# Tuning a minibinder against a MarR-family regulator

The target, a MarR-family DNA-binding transcriptional regulator from an unclassified Paenibacillus: MERFAQRAKNRIKLLENPFNLASGHIFVLMYLHRTEICRVNDVVKLLGITSGAATGLTDKLVSLSLIERTRPEDDRRVVQLSLTEQGKETVELIRKQRMEWFTGLIGQMEEDQVDLITDAFKLLLQALEEK

The starting binder, 93 residues long: DERRRERLRIIYRLLDVLASSNKGSPSASELFVLIIAALVLAEIARKSKSEEIRERAGNLFDDVHFVIEEADSPSGRSVLKHLRKSLKAYLEQ

Backbone model:
């Protein structure tokens, strides 16, 4: 179990990374894909990093044309971050590759195998929740 | 697809339990659970006939993947704890 978990974790870190992005950069792109907009302070709170680190992270994504900065017409002092079209395409590619890599690594599970796993999760939850 | 909705709910409950830990790094057992959860999430996101369920599973897969990748860092724990707020809202439906 420990050897399997560490081996899978190591393989995950080797997944294709088009722009040589760190995991935090990819996470911000994924977050924007679901929320459509955010601000640098959201990145600070979400990743638990300094304001300077969040600014550097988002500056790199802008320089790669993966995100853009916008200002609302009714309050141009506010700076919002959003995905570019290239950013959306990059997120969708990375997610697809990650999911295919996971299922390709271990093989696609049959429904009864997924049921077995889910039943084990239920038993674990029952034991933990009774504490 | 009702089956996949139930699987998703079970994974939400597991992640909530894991996120309630006050430990820094997850144990090898917790990491194993996260990896298997990611496999089930990928299956749901690819096979569910419901766009809503595919999207929920996909978003959760992204977060779990980051937590696995950053298991040894404060950012991984931060994301897991922020995920709890979203999980609580879903579980209370």
């Amino acid at each position: 179990m420990e050897r399997f978990a560490q081996r899978a974790k190591n393989r995950i870190k080797l997944l294709e990374n088009p722009f040589n992005l760190a995991s935090g950069h990819i996470f911000v792109l994924m977050y924007l894909h679901r929320t459509e907009i955010c601000r640098v302070n959201d990145v600070v709170k979400l990743l638990g990093i300094t304001s300077g680190a969040a600014t550097g992270l988002t500056d790199k994504l802008v320089s790669l044309s993966l995100i853009e900065r916008t200002r609302p017409e009714d309050d141009r002092r506010v700076v919002q971050l959003s995905l570019t079209e290239q950013g959306k395409e990059t997120v969708e590619l990375i997610r697809k590759q990650r999911m295919e890599w996971f299922t390709g690594l271990i093989g696609q599970m049959e429904e009864d195998q997924v049921d077995l796993i889910t039943d084990a999760f239920k038993l674990l939850l029952q034991a933990l929740e009774e504490k | 697809d009702e089956r996949r909705r139930e699987r998703l709910r079970i994974i939400y409950r597991l992640l909530d339990v894991l996120a309630s830990s006050n430990k820094g790094s997850p144990s090898a057992s917790e990491l194993f659970v996260l990896i298997i959860a990611a496999l089930v999430l990928a299956e749901i996101a690819r096979k569910s006939k419901s766009e809503e369920i595919r999207e929920r599973a996909g978003n959760l897969f992204d977060d779990v993947h980051f937590v696995i990748e950053e298991a040894d860092s404060p950012s991984g724990r931060s994301v897991l704890k922020h995920l709890r707020k979203s999980l609580k809202a879903y579980l209370e439906q």

Binder helix 1 lies along the target's C-terminal stretch, from Glu111 to Glu129. Helix 2 meets the target's N-terminus and its nonpolar Met99, Phe102 and Ile106. Helices 3 and 4 cover target Ser23, Phe27 and Leu47, near Arg34, Arg95 and Arg98.

All structures and effects here come from computational predictions assessed at the interface, not from measurement. Each mutant is built on and compared with the baseline, the best design so far.

## Helix 1 and the surrounding contacts

The first mutant combines p.Arg13Glu, p.Arg46Glu, p.Lys47Arg and p.His65Leu. Arg13 touches target Leu125 and pairs with Glu129, Arg46 grazes target Thr103, Lys47 hydrogen-bonds to the target's Met109 backbone, and His65 rests on target Ile12, Arg98 and Phe102. Bearing these replacements, the binder is predicted to bind about as strongly, so the baseline stays. Arg47 keeps the backbone bond, while the contacts with target Glu129 and Ile12 disappear, suggesting that neither is essential.

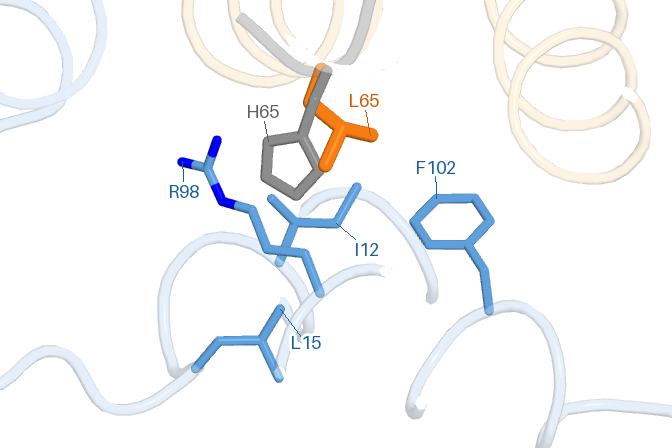
The p.His65Leu replacement beside target Ile12, Arg98 and Phe102, with the old side chain gray, the new one orange and target residues blue. In every panel, a dashed line is a polar contact in that particular model; only those that persist from model to model count as bonds in the text.

Next come p.Arg7Glu, p.Leu14Ile, p.Leu39Phe and p.Ser78Asn. Arg7 forms salt bridges with target Glu111 and Asp115, Leu14 lies on target Phe121 and Leu125, Leu39 meets target Phe102 and Ile106, and Ser78 bonds to the target's Leu46 backbone. My guess from the prediction is that binding barely changes, and the baseline stands. Ile14 and Phe39 keep their partners. Glu7 loses steady contact while Asn78 adds a bond to the target's Lys45 backbone, so losses and gains may cancel.

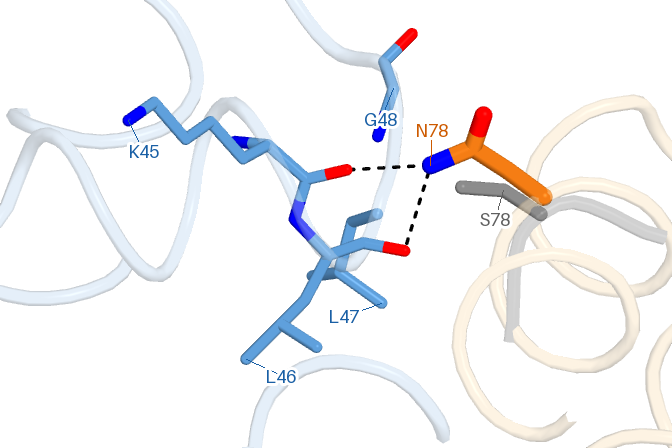
The p.Ser78Asn replacement beside target Lys45, Leu46, Leu47 and Gly48.

Another mutant joins p.Arg7Gln, p.Ile10Thr and p.Leu14Ile. Arg7 and Leu14 start as just described, and Ile10 rests on target Phe121 and Lys122. Against the target, the set makes for a roughly unchanged binder in the model and is not kept. Gln7 hydrogen-bonds to target Asp115, while Thr10 and Ile14 retain their partners. The positive charge at position 7 seems dispensable, perhaps because salt bridges must compete with water.

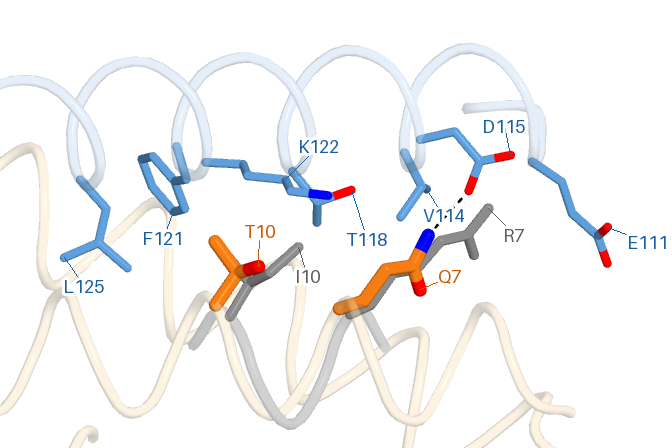
The p.Arg7Gln and p.Ile10Thr replacements near target Asp115, Thr118, Phe121 and Lys122.

## Helices 2 to 4, from target Phe27 to Phe102

Consider p.Glu43Ala, p.Phe66Lys and p.Ser78Asn. Glu43 sits near the like-charged target Glu111, Phe66 lies against target Ser23, Phe27 and Leu47, and Ser78 bonds to the target's Leu46 backbone. When it comes to this trio, predicted binding gets far worse. Lys66 bonds to target Ser23 but leaves Leu47, and both Asn78 and neighboring Ser75 lack backbone bonds to the target. Putting a charge on a largely nonpolar patch probably costs more than removing the repulsion at 43 recovers.

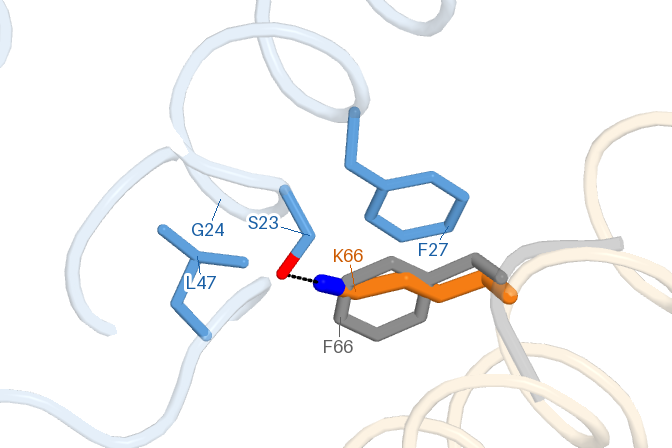
The p.Phe66Lys replacement beside target Ser23, Phe27 and Leu47.

Now take p.Tyr12Leu, p.Ala42Asn, p.Lys47Arg and p.Ser78Asn. Tyr12 has no steady target contact, Ala42 touches target Met99, and Lys47 and Ser78 bond to the backbones of target Met109 and Leu46, respectively. The modeled combination appears to enhance binding and becomes the baseline. Asn42 packs against target Met99 and Phe102 while bonding to the Met99 backbone and Thr103. Asn78 bonds to the target backbone at Lys45 and Leu46, and Leu12 and Arg47 make no lasting contact. An amide that both fills space and finds polar partners makes Asn42 a plausible contributor, though it is not tested alone.

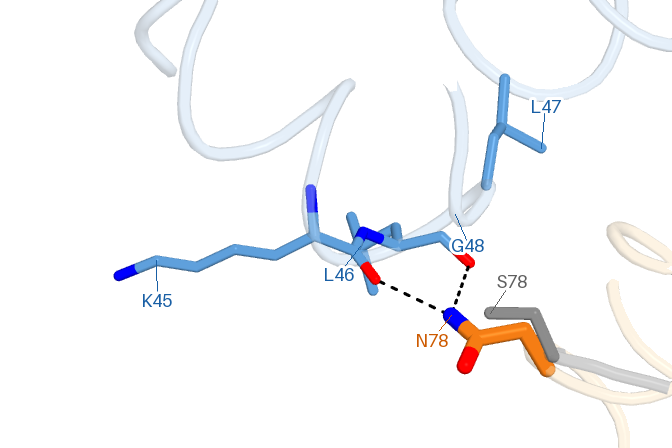
The p.Ser78Asn replacement with target Lys45, Leu46, Leu47 and Gly48.

The following mutant carries p.Leu14Trp, p.Asn59Val and p.Phe66Met. Leu14 covers target Phe121 and Leu125, Asn59 bonds to target Arg95 and, through its own backbone, Arg34, and Phe66 covers the target's Phe27 patch. With these replacements, the binder is expected to bind much less strongly. Trp14 reaches further, to target Leu124 and Leu128, but Val59 loses its hydrogen bonds and Met66 leaves target Ser23 and Leu47. A flexible chain may substitute poorly for the flat ring.

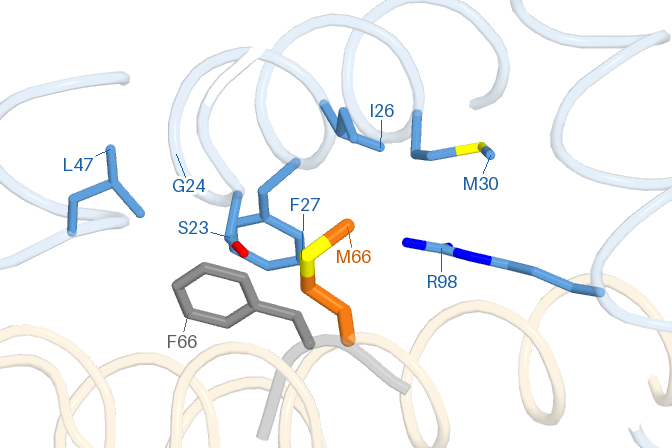
The p.Phe66Met replacement among target Ser23, Ile26, Phe27 and Leu47.

Next are p.Leu14Asn, p.Ile35Val, p.Ala45Gly and p.Phe66Trp. Leu14 and Phe66 start as before, Ile35 touches target Phe4, Ala5 and Ala8, and Ala45 brushes target Met99. My reading of the prediction is that these weaken binding greatly. Val35 loses target Ala5, Trp66 loses target Ser23, and polar Asn14 sits on the same greasy surface as its predecessor. Glycine also tends to destabilize helices, so several causes are plausible.

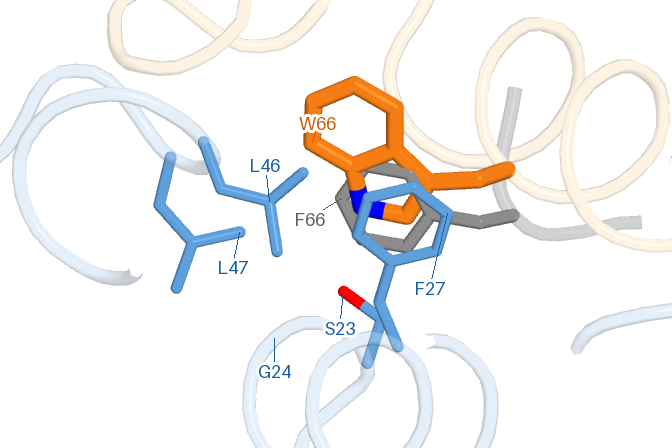
The p.Phe66Trp replacement beside target Ser23, Phe27 and Leu47.

Then come p.Ile35Val, p.Phe66Tyr and p.Glu70Asp. Ile35 lies on the target's N-terminal helix, Phe66 on its Phe27 patch, and Glu70 hydrogen-bonds to its Ser23. These make for a far worse binder in the model. Tyr66 keeps the ring's partners, but the shorter Asp70 barely reaches target Ser23, and Val35 again loses target Ala5. Either shortening could matter, as could accommodating tyrosine's hydroxyl.

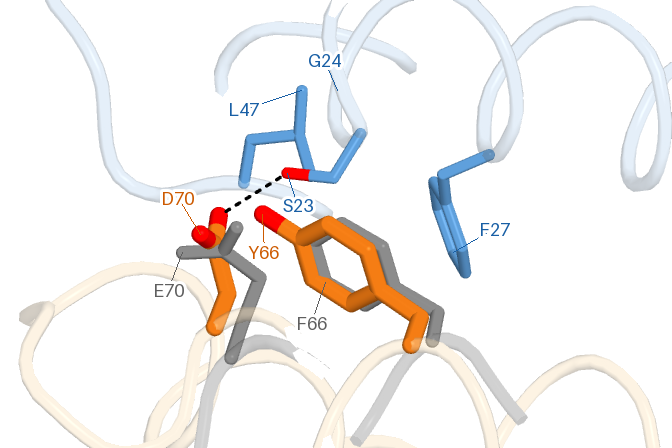
The p.Phe66Tyr and p.Glu70Asp replacements near target Ser23, Gly24, Phe27 and Leu47.

Another set is p.Leu14Met, p.Asn42Phe and p.Asn59Glu. Leu14 touches target Phe121 and Leu125, Asn42 bonds to target Met99 and Thr103, and Asn59 to target Arg34 and Arg95. Here, computed binding gets much worse. Met14 keeps its partners, but Phe42 and Glu59 retain packing without the hydrogen bonds, a likely cost. Even near arginines, Glu59 forms no salt bridge, so complementary charge alone does not guarantee pairing.

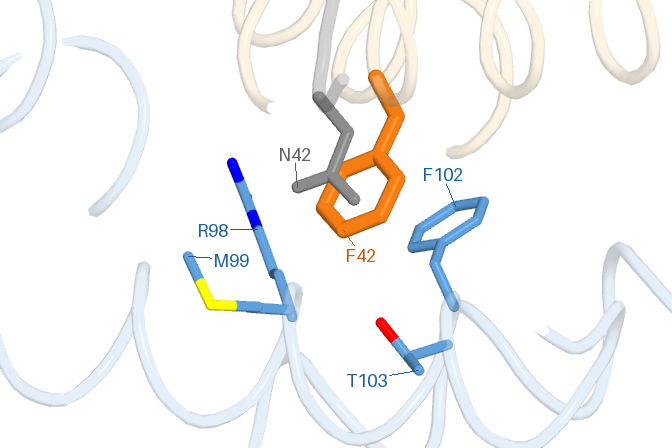
The p.Asn42Phe replacement beside target Met99, Phe102 and Thr103.

## Around target Phe121, Arg98 and Leu47

The next mutant has p.Ile10Val, p.Arg13Leu and p.Ser75Tyr. Ile10 touches target Thr118, Phe121 and Lys122, Arg13 touches target Leu125, and Ser75 bonds to the target's Leu47 backbone. The modeled trio appears to impair binding. Val10 and Leu13 keep their partners, whereas Tyr75 gives up the bond and rests on target Ile49. Serine's short reach probably suits this close approach to the target's backbone.

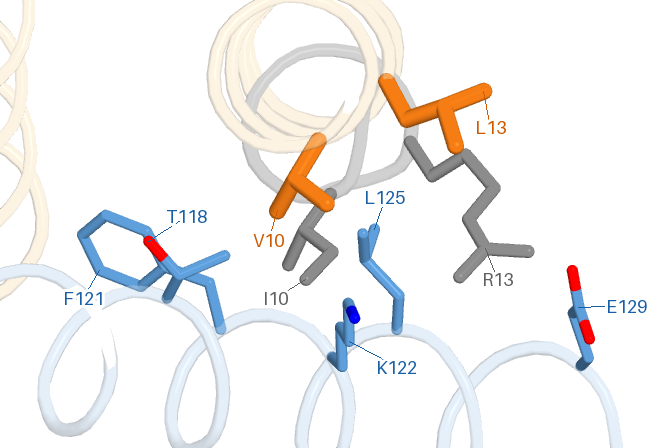
The p.Ile10Val and p.Arg13Leu replacements near target Thr118, Phe121, Lys122 and Leu125.

Now consider p.Leu12Ile, p.Arg13Ser and p.His65Phe. Leu12 makes no steady contact, Arg13 lies on target Leu125, and His65 touches target Ile12 and now hydrogen-bonds to Arg98. Bearing these replacements, the binder is predicted to bind less strongly. Ser13 scarcely reaches target Leu125, and Phe65 adds target Leu15 and Phe102 but cannot make the hydrogen bond. Extra nonpolar contact may not repay those losses.

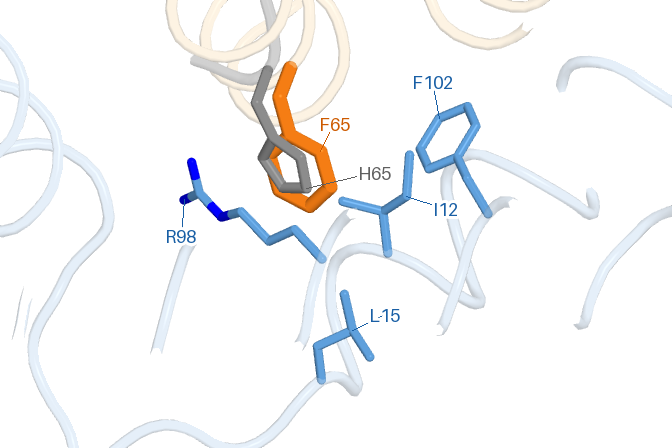
The p.His65Phe replacement among target Ile12, Leu15, Arg98 and Phe102.

## Helices 2 and 3 and the target's terminal helices

Take p.Leu31Phe, p.Ile36Met, p.Asn42His and p.Phe66Tyr. Leu31 touches target Ala5 and Lys9, Ile36 touches target Ile117 and Phe121, Asn42 bonds to target Met99 and Thr103, and Phe66 covers target Phe27. My guess, following the model, is that binding weakens sharply. Phe31 loses target Ala5, and binder Phe32 and Val33 leave target Phe121, yet Met36, His42 and Tyr66 keep their contacts, hydrogen bonds included. The contacts hardly explain so large a drop, although Tyr66 recurs as a suspect.

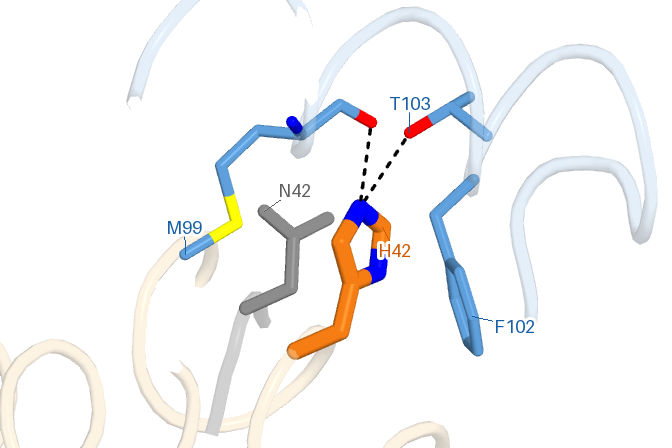
The p.Asn42His replacement beside target Met99, Phe102 and Thr103.

Next come p.Ser29Leu, p.Leu39Met and p.Gly58Glu. Ser29 grazes target Met1, Leu39 packs against target Phe102, Leu105 and Ile106, and Gly58 barely reaches target Arg95. Together they make for a better predicted binder, which becomes the baseline. Leu29 covers target Met1 and Leu124, and Met39 extends to target Met109. Glu58 lies on target Met99 and forms a salt bridge with Arg95, which binder Asn59 releases. Each seems to fill unused space with suitable chemistry, but their shares cannot be separated.

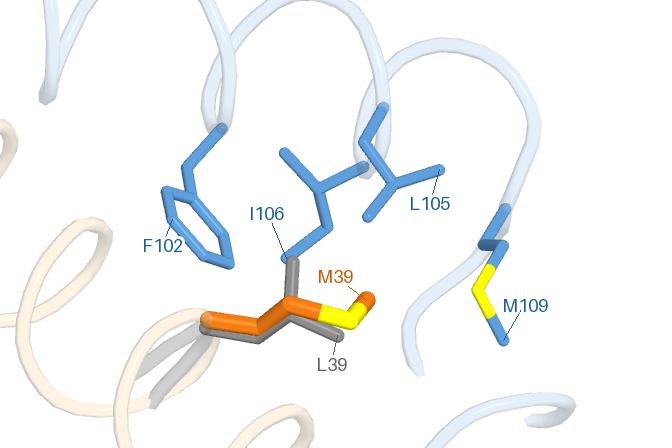
The p.Leu39Met replacement among target Phe102, Leu105, Ile106 and Met109.

Another mutant combines p.Arg46Glu, p.Asn59Tyr and p.His65Leu. Arg46 rests on target Thr103, Asn59 bonds through its backbone to target Arg34, and His65 bonds to target Arg98. In this case, predicted binding gets worse. Glu46 gains a bond to target Thr103, but Tyr59 and Leu65 lose theirs. The replacements at 46 and 65 were tolerated in the first mutant, which points toward position 59, although the baseline has since changed.

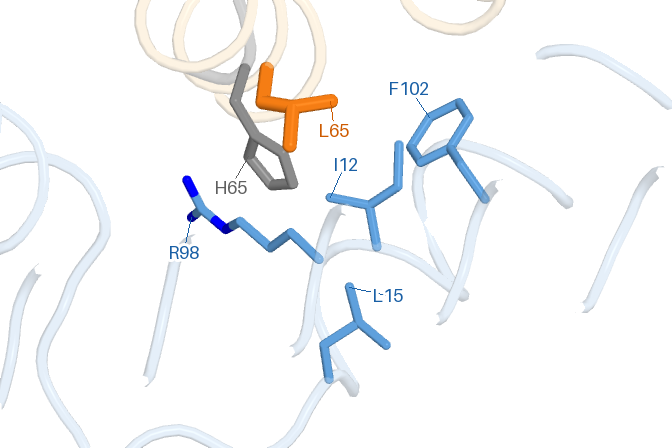
The p.His65Leu replacement with target Ile12, Leu15, Arg98 and Phe102.

Now take p.Leu14Val, p.Phe32Ser and p.Glu43Arg. Leu14 touches target Phe121 and Leu125, Phe32 spans target Met1, Phe4, Ile117 and Phe121, and Glu43 lies on target Ile106 near Glu111. This set, as modeled, appears to impair binding. Val14 keeps its partners and Arg43 pairs with target Glu111, but Ser32 only brushes target Phe4 and Ala5. Losing a ring that bridges both ends of the target probably outweighs the improved charge match.

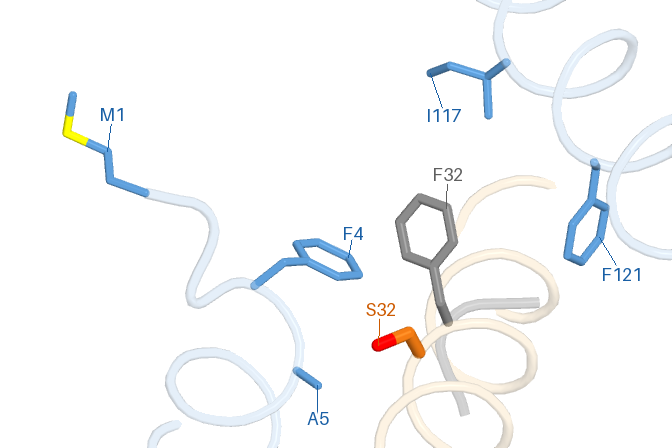
The p.Phe32Ser replacement among target Met1, Phe4, Ile117 and Phe121.

Consider also p.Arg7Met, p.Ile35Met, p.Ile36Val and p.Asn78Ser. Arg7 pairs with target Glu111 and Asp115, Ile35 touches target Ala5 and Ala8, Ile36 touches target Ile117 and Phe121, and Asn78 bonds to the target's Lys45 and Leu46 backbone. With these replacements, predicted binding is essentially unchanged, and the baseline stays. Met7 rests on target Val114 and Ile117, Met35 reaches target Trp101 and Phe102, and Val36 loses target Ile117. Ser78 makes the same bonds as asparagine, suggesting that either serves.

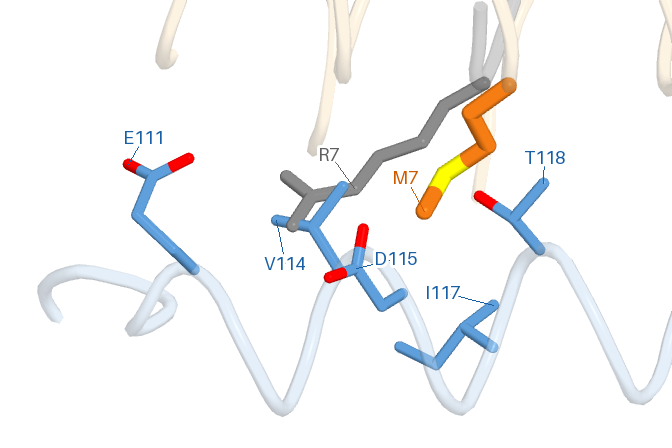
The p.Arg7Met replacement near target Glu111, Val114, Asp115 and Ile117.

## The whole interface

The best design carries p.Tyr12Leu, p.Ser29Leu, p.Leu39Met, p.Ala42Asn, p.Lys47Arg, p.Gly58Glu and p.Ser78Asn. It is predicted to bind better than the start, through a confidently modeled interface.

Its sequence: DERRRERLRIILRLLDVLASSNKGSPSALELFVLIIAAMVLNEIARRSKSEEIRERAENLFDDVHFVIEEADSPSGRNVLKHLRKSLKAYLEQ

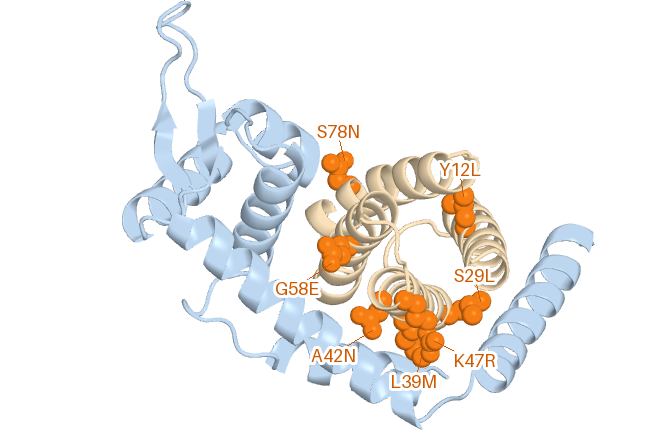
The final complex, with the target pale blue, the binder pale orange and side chains that differ from the start as orange spheres.

Because replacements always come in groups, preferences at single positions remain inferences. The predictions favor nonpolar coverage: binder Phe66 on target Phe27 and Leu47, Phe32 and Leu29 between the target's terminal helices, Met39 on the target's Phe102 patch, and leucine or isoleucine at 14 on target Phe121 and Leu125.

Around these, they favor polar groups of the right reach: Asn42 at target Met99 and Thr103, Glu58 at target Arg95, Asn59 at target Arg34, Glu70 at target Ser23, and Ser75 with serine or asparagine at 78 along the target's backbone. Binder position 7 tolerates varied chemistry.

The predictions argue against shrinking Phe32, enlarging Ser75, putting a ring at 42 or replacing Asn59. Above all, they favor keeping Phe66, since every mutant that replaces it, even with another aromatic residue, is predicted to bind far less well.